# Side-chain swaps in an antibody Fv against a bacterial VOC family protein

The target is a bacterial VOC family protein: MSFESKDTAAREGKGGGLQINPYLFFNGNCEAAFTYYAEILGGTIVAMLPHEGTPAAEQVPAEWLGKVLHAKLKIGDQFLMASDAPPGRFAPPQGFSVNINIESPQEAERIFEALAKDGKVTMPIGQTFWALRFGMLVDQFGTPWMINCQEAS

The starting Fv, numbered sequentially along its heavy (H:) and light (L:) chains, is: VH: QVHLEESGGGLVKPGGSLRLSCVASGFSFKHLVISWIRQAPGKGLEWLSYIFTVLPTPSNADSMKGRFTISRDNARSSLYLQVHSLRVEDTAVYYCARHSYDLSSSVWYPEHWGQGTLVTVSS VL: QSALTQPPSASGTPGQRVTISCSGSSSNLGNAYVHWYQQLPGTAPKLLIYSNNKRASGVPDRFSGSRSGTSASLAISGLRSEDEADYYCAATEEDEVRAVFGTGTKVTVL

Structure prediction before any mutation:
């Protein structure tokens, strides 16, 4: 992947540093998922764009026009991004988890329980030899999460 | 074609209130960002407030806290600006504007504007 | 809050190039993109340029935008009588909707 902003010359003074942001794919329920994540994680949805009115509209059937082409969720200084994959292109996510690091055991348990609602717990949250709290789950939208709470320094 | 139409302007005495309306047509009312922007006679443009038509509006959406109340009626493809405690300096043409989002820069910008509705505050 | 600074006026004869500046500070332009609007008398603003240098649909290529530091510029090449209007810059930050407008420039075609 090429690291360079195409707008670097047009916007001087802006840092050109590398960023890595998770980009999630959903099967038609991106809006519901990101709305729920914003509530649980204390974030703000800064963009939620449908396919309709964009060139991508020509690539999807009519019932997909209202589905999410691009969504961006801000949590502190970090971002999650997502879209609803075009029909026939969705695959359930595998081989990774979105990891949440939290210093408060109470917050770790709250977030774990909220994300696990109507989902599948793959490792119950609890103390481990490396963490005050650790747990793994796949939420109701199919997103795999890890919750990791370690002592503040 | 994207079309926005403001209404509800008129002559109001200082201390009064008005409710301005913005009706959208020519595009889906879902997942829009719409601002109210005003222009006093012979003056420049001033951004007032915005709303997401579906999502919760972020806490920084109303810089004049308590004087402007923004709301929406998605079934009528409409949004409203309630202006409270009007002052002579609130005399202006009030525009609603639909923002577009540039994916490459991640910025919103006003693109489609209504023709405006004039509010005159005079005793 | 703080308006972006533009010259109050600019002029040229038909065929000339006119440039309009838009100046800010690190606090209002440091992390922002600049957009440009044309406003004919008695009408709503019309978008010309967005995200510093991208032309809006239907805008002739004789309009161009550029950005350097805390300044931006709109250039009008091949000036025509129909270009006589007020021009405003605006700034929006990444992931923010709030816009800060410039003070406006009246362009006169001589």
């Amino acid at each position: 992947m090429s690291f360079e902003s195409k707008d670097t010359a047009a916007r001087e003074g802006k840092g050109g540093g590398l960023q890595i942001n998770p980009y999630l794919f959903f099967n038609g329920n991106c809006e519901a998922a990101f709305t729920y994540y914003a509530e649980i994680l204390g974030g703000t949805i800064v963009a939620m764009l449908p396919h309709e009115g964009t060139p991508a509209a020509e690539q999807v059937p009519a019932e997909w026009l209202g589905k999410v082409l691009h969504a961006k969720l801000k949590i502190g200084d970090q971002f999650l991004m997502a879209s609803d994959a075009p029909p026939g292109r969705f695959a359930p996510p595998q081989g990774f988890s979105v990891n949440i690091n939290i210093e408060s055991p109470q917050e770790a348990e709250r977030i774990f329980e909220a994300l696990a609602k109507d989902g599948k717990v793959t490792m119950p949250i609890g103390q481990t030899f490396w963490a005050l709290r650790f747990g793994m789950l796949v939420d109701q939208f199919g997103t795999p999460w890890m919750i990791n709470c370690q002592e503040a320094s | 074609q994207v079309h926005l139409e403001e209404s509800g302007g008129g002559l109001v005495k200082p201390g009064g209130s008005l409710r301005l309306s913005c009706v959208a047509s020519g595009f889906s009312f879902k997942h829009l960002v719409i601002s109210w922007i005003r222009q006093a006679p012979g003056k420049g443009l001033e951004w007032l407030s915005y709303i997401f038509t579906v999502l919760p509006t972020p806490s920084n959406a109303d810089s004049m806290k308590g004087r402007f109340t923004i709301s929406r009626d998605n079934a009528r493809s409409s949004l409203y600006l309630q202006v409270h405690s009007l002052r002579v300096e609130d005399t202006a043409v009030y525009y609603c504007a639909r923002h577009s989002y540039d994916l490459s820069s991640s910025v919103w910008y006003p693109e489609h504007w209504g023709q405006g509705t004039l509010v005159t505050v005079s005793s | 809050q703080s308006a972006l600074t533009q010259p109050p006026s600019a002029s040229g004869t038909p065929g000339q190039r006119v440039t309009i500046s838009c100046s800010g500070s690190s606090s209002n332009l440091g992390n922002a993109y600049v957009h440009w609007y044309q406003q004919l008398p008695g009408t709503a603003p019309k978008l010309l340029i967005y995200s510093n240098n991208k032309r809006a649909s239907g805008v002739p290529d004789r309009f161009s935008g550029s950005r350097s530091g805390t300044s931006a510029s709109l250039a009008i090449s091949g000036l025509r009588s129909e270009d006589e209007a007020d021009y405003y810059c605006a700034a929006t930050e990444e992931d923010e909707v709030r816009a800060v407008f410039g003070t406006g420039t009246k362009v006169t075609v001589l």

All structures and binding outcomes here are computed predictions, and none has been measured.

Step 1. Swapping L:Gly30 to Phe, L:Asn52 to Asp and L:Asp95 to Glu should make binding weaker. In CDR-L3, the longer acid leaves target Val46 and Lys72 for Lys74 and Phe79. In CDR-L2, L:Asp52 loses the hydrogen bond to the backbone of target Ala10. New packing between L:Phe30 and target Asp7 apparently cannot compensate, so the starting Fv remains the parent sequence, on which the next swaps are made.

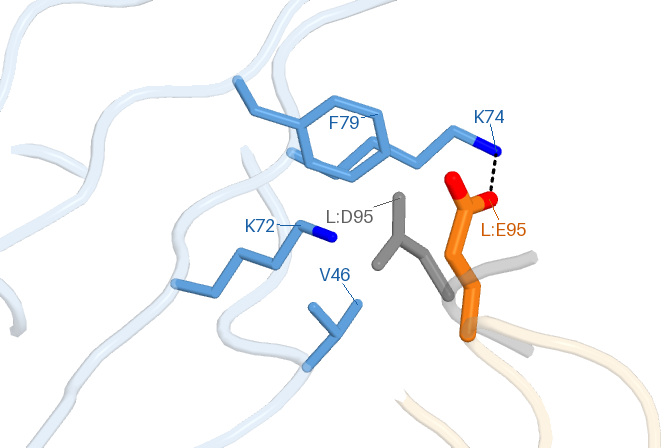
L:Asp95 to Glu, with the old side chain gray, the new one orange, and target Val46, Lys72, Lys74 and Phe79 blue. Throughout, dashed lines are the polar contacts of just the one model drawn; a bond that most other predictions lack is treated as absent in the text.

Step 2. Compared with the parent sequence, H:Ser28 to Tyr, H:Tyr101 to Lys and L:Glu94 to Ser produce far looser predicted binding. The variant cannot be placed reliably, leaving only the old contacts as clues. H:Tyr101 in CDR-H3 lies against target Ala47 and Leu49, a nonpolar patch that probably suits a charged lysine poorly, while L:Glu94 pairs with target Lys14 and Lys72.

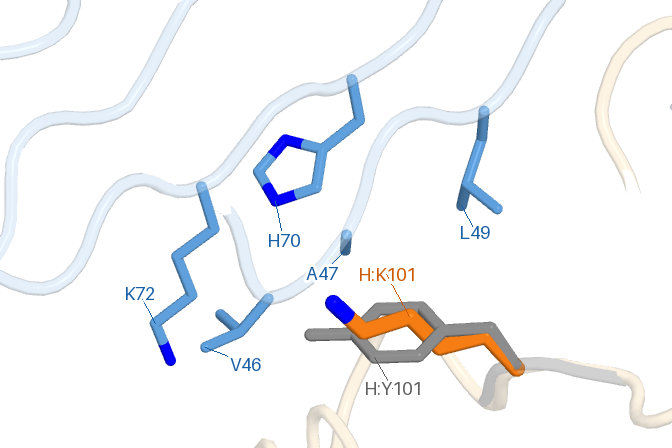
H:Tyr101 to Lys, overlaid on the parent's pose, with target Val46, Ala47, Leu49, His70 and Lys72.

Step 3. The variant with H:Phe52 to Leu, H:Ser106 to Gly and L:Asn52 to His is predicted to be a worse binder than the parent sequence. H:Leu52 in CDR-H2 settles against target Ile45, but glycine has no hydroxyl to bond with target Lys72, and the histidine drops the bond to target Ala10. These polar losses may outweigh the new packing.

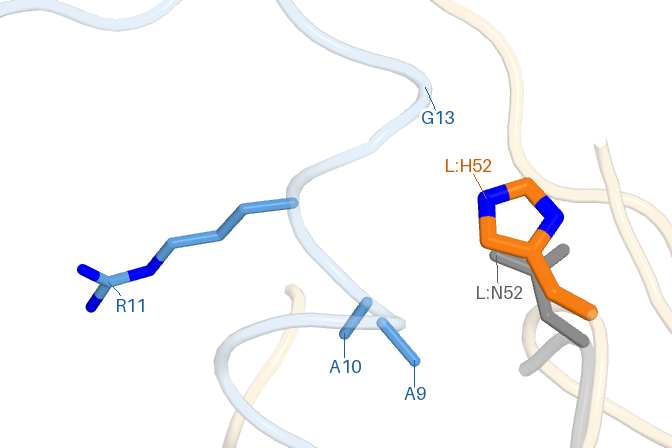
L:Asn52 to His beside target Ala9, Ala10, Arg11 and Gly13.

Step 4. Swapping H:Pro58 to Tyr should leave binding about the same. This CDR-H2 proline only grazes target Thr44, and the tyrosine finds no lasting partner, which suggests a peripheral position. The swap is not kept.

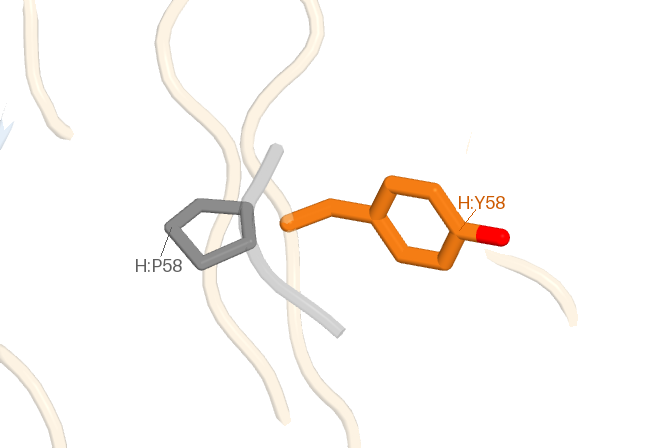
H:Pro58 to Tyr, with the old binder overlaid on the new pose and no target residue near enough to draw.

Step 5. H:Trp108 to His produces looser modelled binding than the parent sequence. Histidine preserves this CDR-H3 position's hydrogen bond to the backbone of target Val46, but its smaller ring no longer covers Ala47 and Leu49. Because the swap comes alone, it suggests that the broad nonpolar face of tryptophan matters beyond its hydrogen bond.

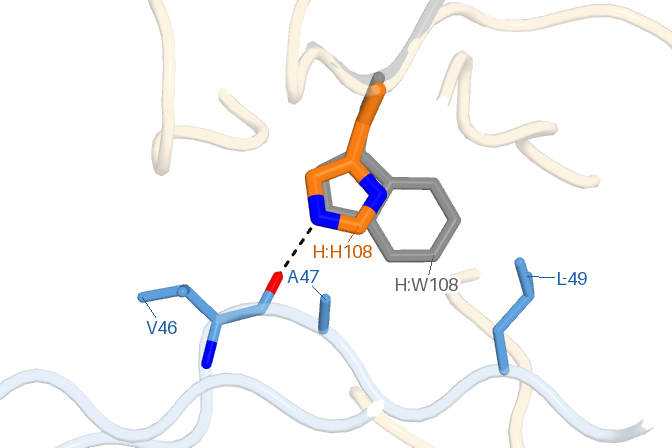
H:Trp108 to His against target Val46, Ala47 and Leu49.

Step 6. The variant with H:Ser105 to Glu and L:Asp95 to Leu is expected to be a far worse binder than the parent sequence. No dependable bound structure emerges. H:Ser105 in CDR-H3 has no stable contact to lose, whereas leucine cannot replace the salt bridge from L:Asp95 to target Lys72. That loss is a plausible cause, although the added glutamate may also hurt.

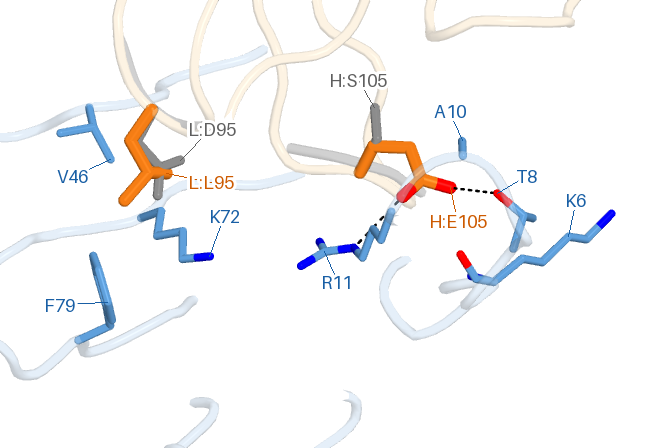
L:Asp95 to Leu and H:Ser105 to Glu, with target residues including Lys6, Arg11, Val46 and Lys72.

Step 7. Swapping H:His31 to Gln, H:Phe52 to Leu and H:Trp108 to Tyr should make binding much weaker. In CDR-H1, glutamine keeps the hydrogen bond to target Glu31 and adds one to the Gly66 backbone, while H:Leu52 again meets target Ile45. H:Tyr108 holds target Val46 but lets go of Ala47 and Leu49. This echoes step 5, though the blame may be shared.

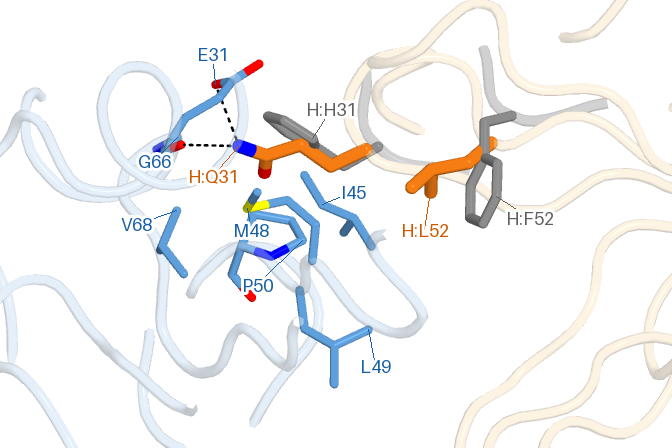
H:His31 to Gln and H:Phe52 to Leu, with target residues including Glu31, Ile45, Met48, Pro50 and Gly66.

Step 8. Compared with the parent sequence, H:His31 to Tyr and H:Ser106 to Glu produce tighter predicted binding. Tyrosine retains the contacts with target Glu31, Met48 and Pro50 and extends to Val68. In CDR-H3, glutamate turns the hydrogen bond to target Lys72 into a salt bridge. As the Fv shifts, H:Lys30 also pairs with target Glu31. Broader packing and matched charges could each contribute, and both swaps enter the parent sequence.

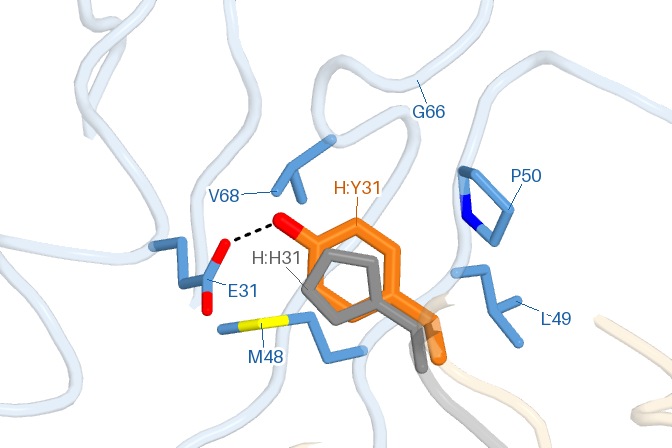
H:His31 to Tyr among target residues including Glu31, Met48, Pro50 and Val68.

Step 9. The variant with H:Val54 to Ile and H:Leu103 to Ala is predicted to bind less well than the new parent sequence. Isoleucine in CDR-H2 makes fuller contact with target Glu31, but alanine in CDR-H3 falls short of target Leu49 and His70. The lost leucine packing probably dominates.

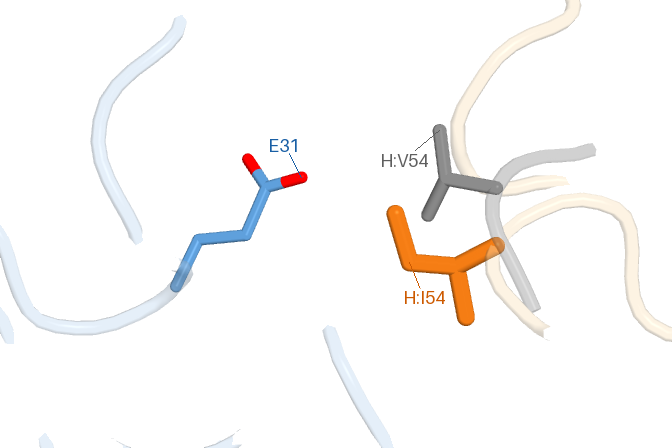
H:Val54 to Ile beside target Glu31.

Step 10. Swapping H:Ser28 to Thr, H:Tyr101 to Ser and L:Glu96 to Ser should weaken binding greatly. The modelled complex is too uncertain to read. Of the replaced residues, only H:Tyr101 is firmly engaged in the parent sequence, so removing its ring from target Ala47 and Leu49 is the likeliest explanation.

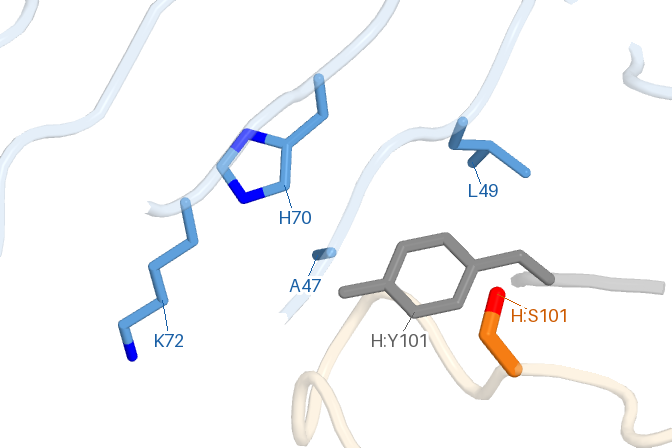
H:Tyr101 to Ser with target Ala47, Leu49, His70 and Lys72.

Step 11. H:Tyr101 to Trp produces far looser computed binding than the parent sequence. The larger ring still covers target Ala47 and Leu49 and even reaches His70 and Lys72, but the Fv moves and H:Leu103 comes off target Leu49. Tryptophan may crowd a site that tyrosine already fits, so extra contact need not mean a better interface.

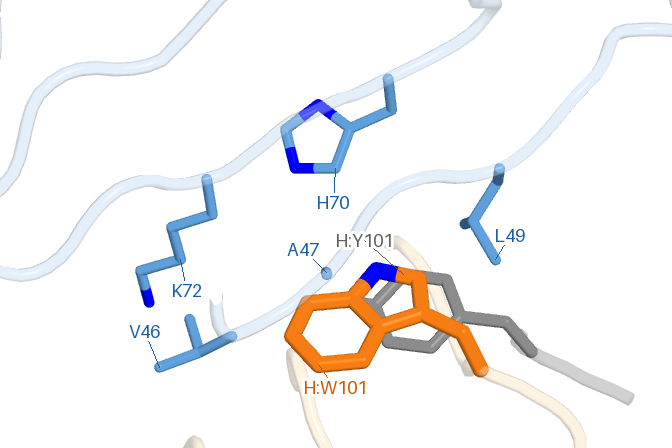
H:Tyr101 to Trp with target Val46, Ala47, Leu49, His70 and Lys72.

Step 12. The variant with H:Leu103 to Ile and L:Gly30 to Arg is expected to bind about as well as the parent sequence. Unlike alanine, isoleucine maintains the packing against target Leu49 and His70, suggesting that similar nonpolar bulk suffices. The CDR-L1 arginine merely brushes target Glu12. Neither swap is kept.

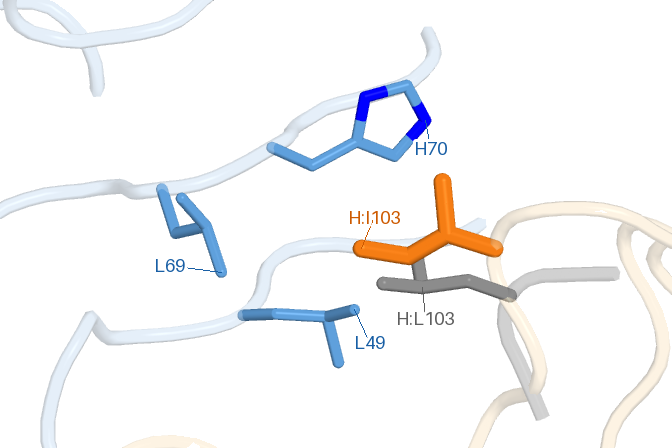
H:Leu103 to Ile beside target Leu49, Leu69 and His70.

Step 13. Swapping H:Phe27 to Tyr, L:Glu94 to Thr and L:Glu96 to Trp should make little difference to binding. H:Tyr27 in CDR-H1 skims target Glu52 and Gly53, and L:Trp96 in CDR-L3 stays unengaged. L:Thr94 gives up a salt bridge to target Lys72, perhaps affordable because L:Asp95 and H:Glu106 also pair with that lysine. The parent sequence stands.

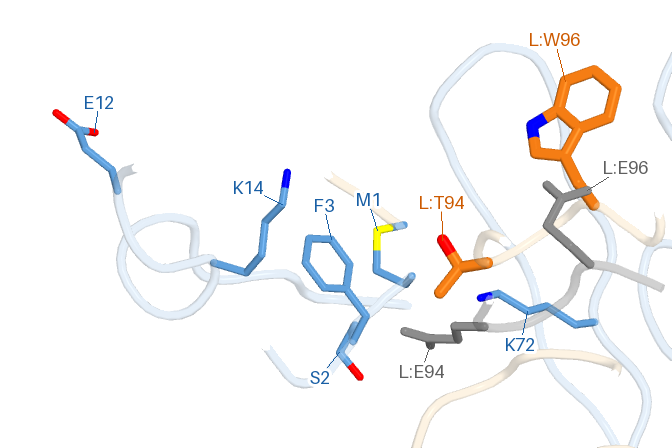
L:Glu94 to Thr and L:Glu96 to Trp, with target residues including Glu12, Lys14 and Lys72.

Step 14. Compared with the parent sequence, H:Phe27 to His, H:Tyr31 to Leu and L:Val97 to Pro produce tighter predicted binding. Where phenylalanine has no lasting contact, the polar histidine ring rests on target Glu52 and hydrogen bonds to its backbone. H:Leu31 still lies against target Glu31, Met48 and Pro50, though it loses Val68 and the hydrogen bond to Glu31. L:Pro97 has no steady partner but might stiffen CDR-L3. The individual effects cannot be separated, and all three swaps carry forward.

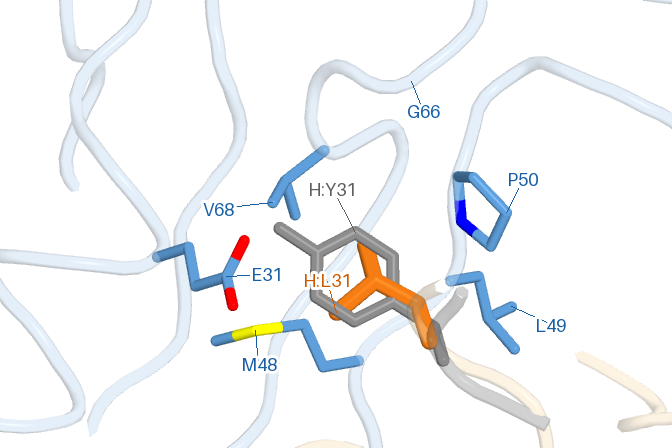
H:Tyr31 to Leu among target residues including Glu31, Met48, Pro50 and Val68.

Step 15. The H:Thr57 to Ser variant is predicted to be about as good a binder as the parent sequence. Neither side chain engages the target from this CDR-H2 position, so the missing methyl group probably matters little. Threonine stays.

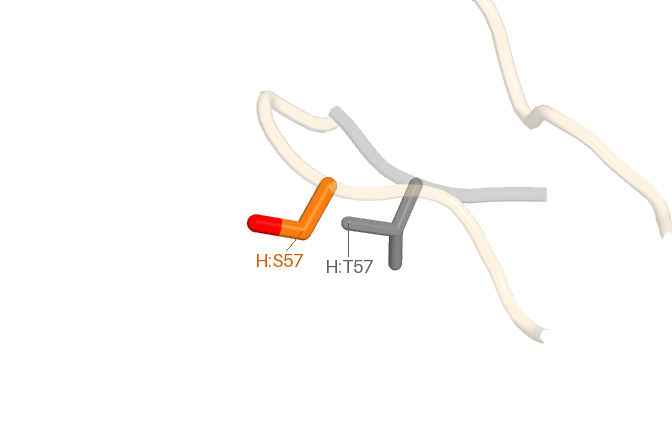
H:Thr57 to Ser, with no target residue close enough to show.

Step 16. Swapping H:Phe52 to Thr should make binding tighter. In the current parent sequence, phenylalanine lies against target Ile45, Ala47 and Met48, whereas threonine makes no stable contact, so local contacts do not explain the gain. The smaller residue may let CDR-H2 settle differently, since H:Leu55 now meets Thr35 and Glu39 on a target helix. The swap is kept.

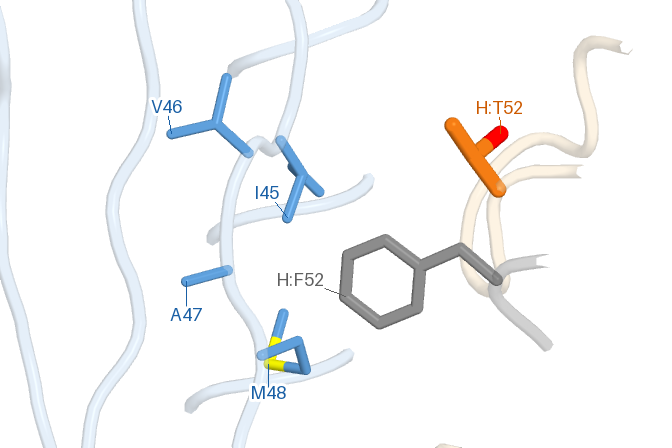
H:Phe52 to Thr beside target Ile45, Val46, Ala47 and Met48.

The best design overall carries H:Phe27 to His, H:His31 to Leu, H:Phe52 to Thr, H:Ser106 to Glu and L:Val97 to Pro. It has a confidently modelled interface and is predicted to bind far better than the starting Fv: VH: QVHLEESGGGLVKPGGSLRLSCVASGHSFKLLVISWIRQAPGKGLEWLSYITTVLPTPSNADSMKGRFTISRDNARSSLYLQVHSLRVEDTAVYYCARHSYDLSSEVWYPEHWGQGTLVTVSS VL: QSALTQPPSASGTPGQRVTISCSGSSSNLGNAYVHWYQQLPGTAPKLLIYSNNKRASGVPDRFSGSRSGTSASLAISGLRSEDEADYYCAATEEDEPRAVFGTGTKVTVL

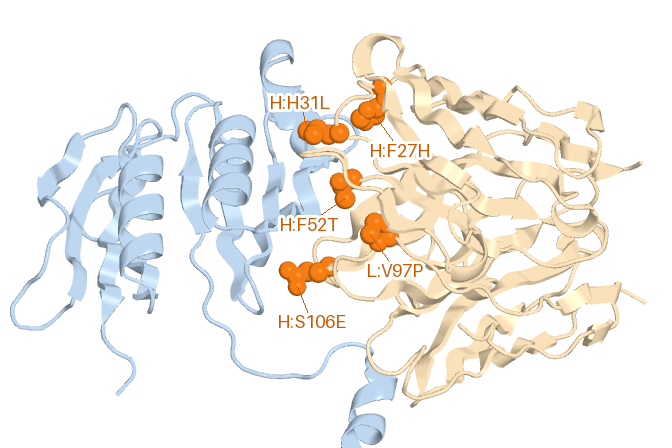
The whole final complex, with the target pale blue, the binder pale orange and side chains that differ from the start as orange spheres.

The predictions favor a binder that covers the target strand from Ile45 to Pro50 with well-fitted, largely nonpolar side chains. H:Tyr101 and H:Trp108 share target Ala47 and Leu49, with the tryptophan also bonding to the Val46 backbone. H:Leu103, for which isoleucine seems acceptable, spans target Leu49 and His70, and H:Leu31 covers target Met48 and Pro50. A small H:Thr52 is preferred to phenylalanine, with H:Val54 and H:Leu55 lying against the target helix around Thr35.

Around this core, the predictions favor complementary charges and hydrogen bonds. Acidic H:Glu106, L:Asp95 and the apparently more dispensable L:Glu94 gather at the patch formed by target Lys14 and Lys72. Basic H:Lys30 pairs with target Glu31, while polar H:His27 and H:Ser28 bond to target Glu52. The clearest things to avoid are enlarging H:Tyr101 and shrinking H:Trp108. On the less direct evidence of combined swaps, it is also risky to remove the ring of H:Tyr101, trim H:Leu103 or replace L:Asp95.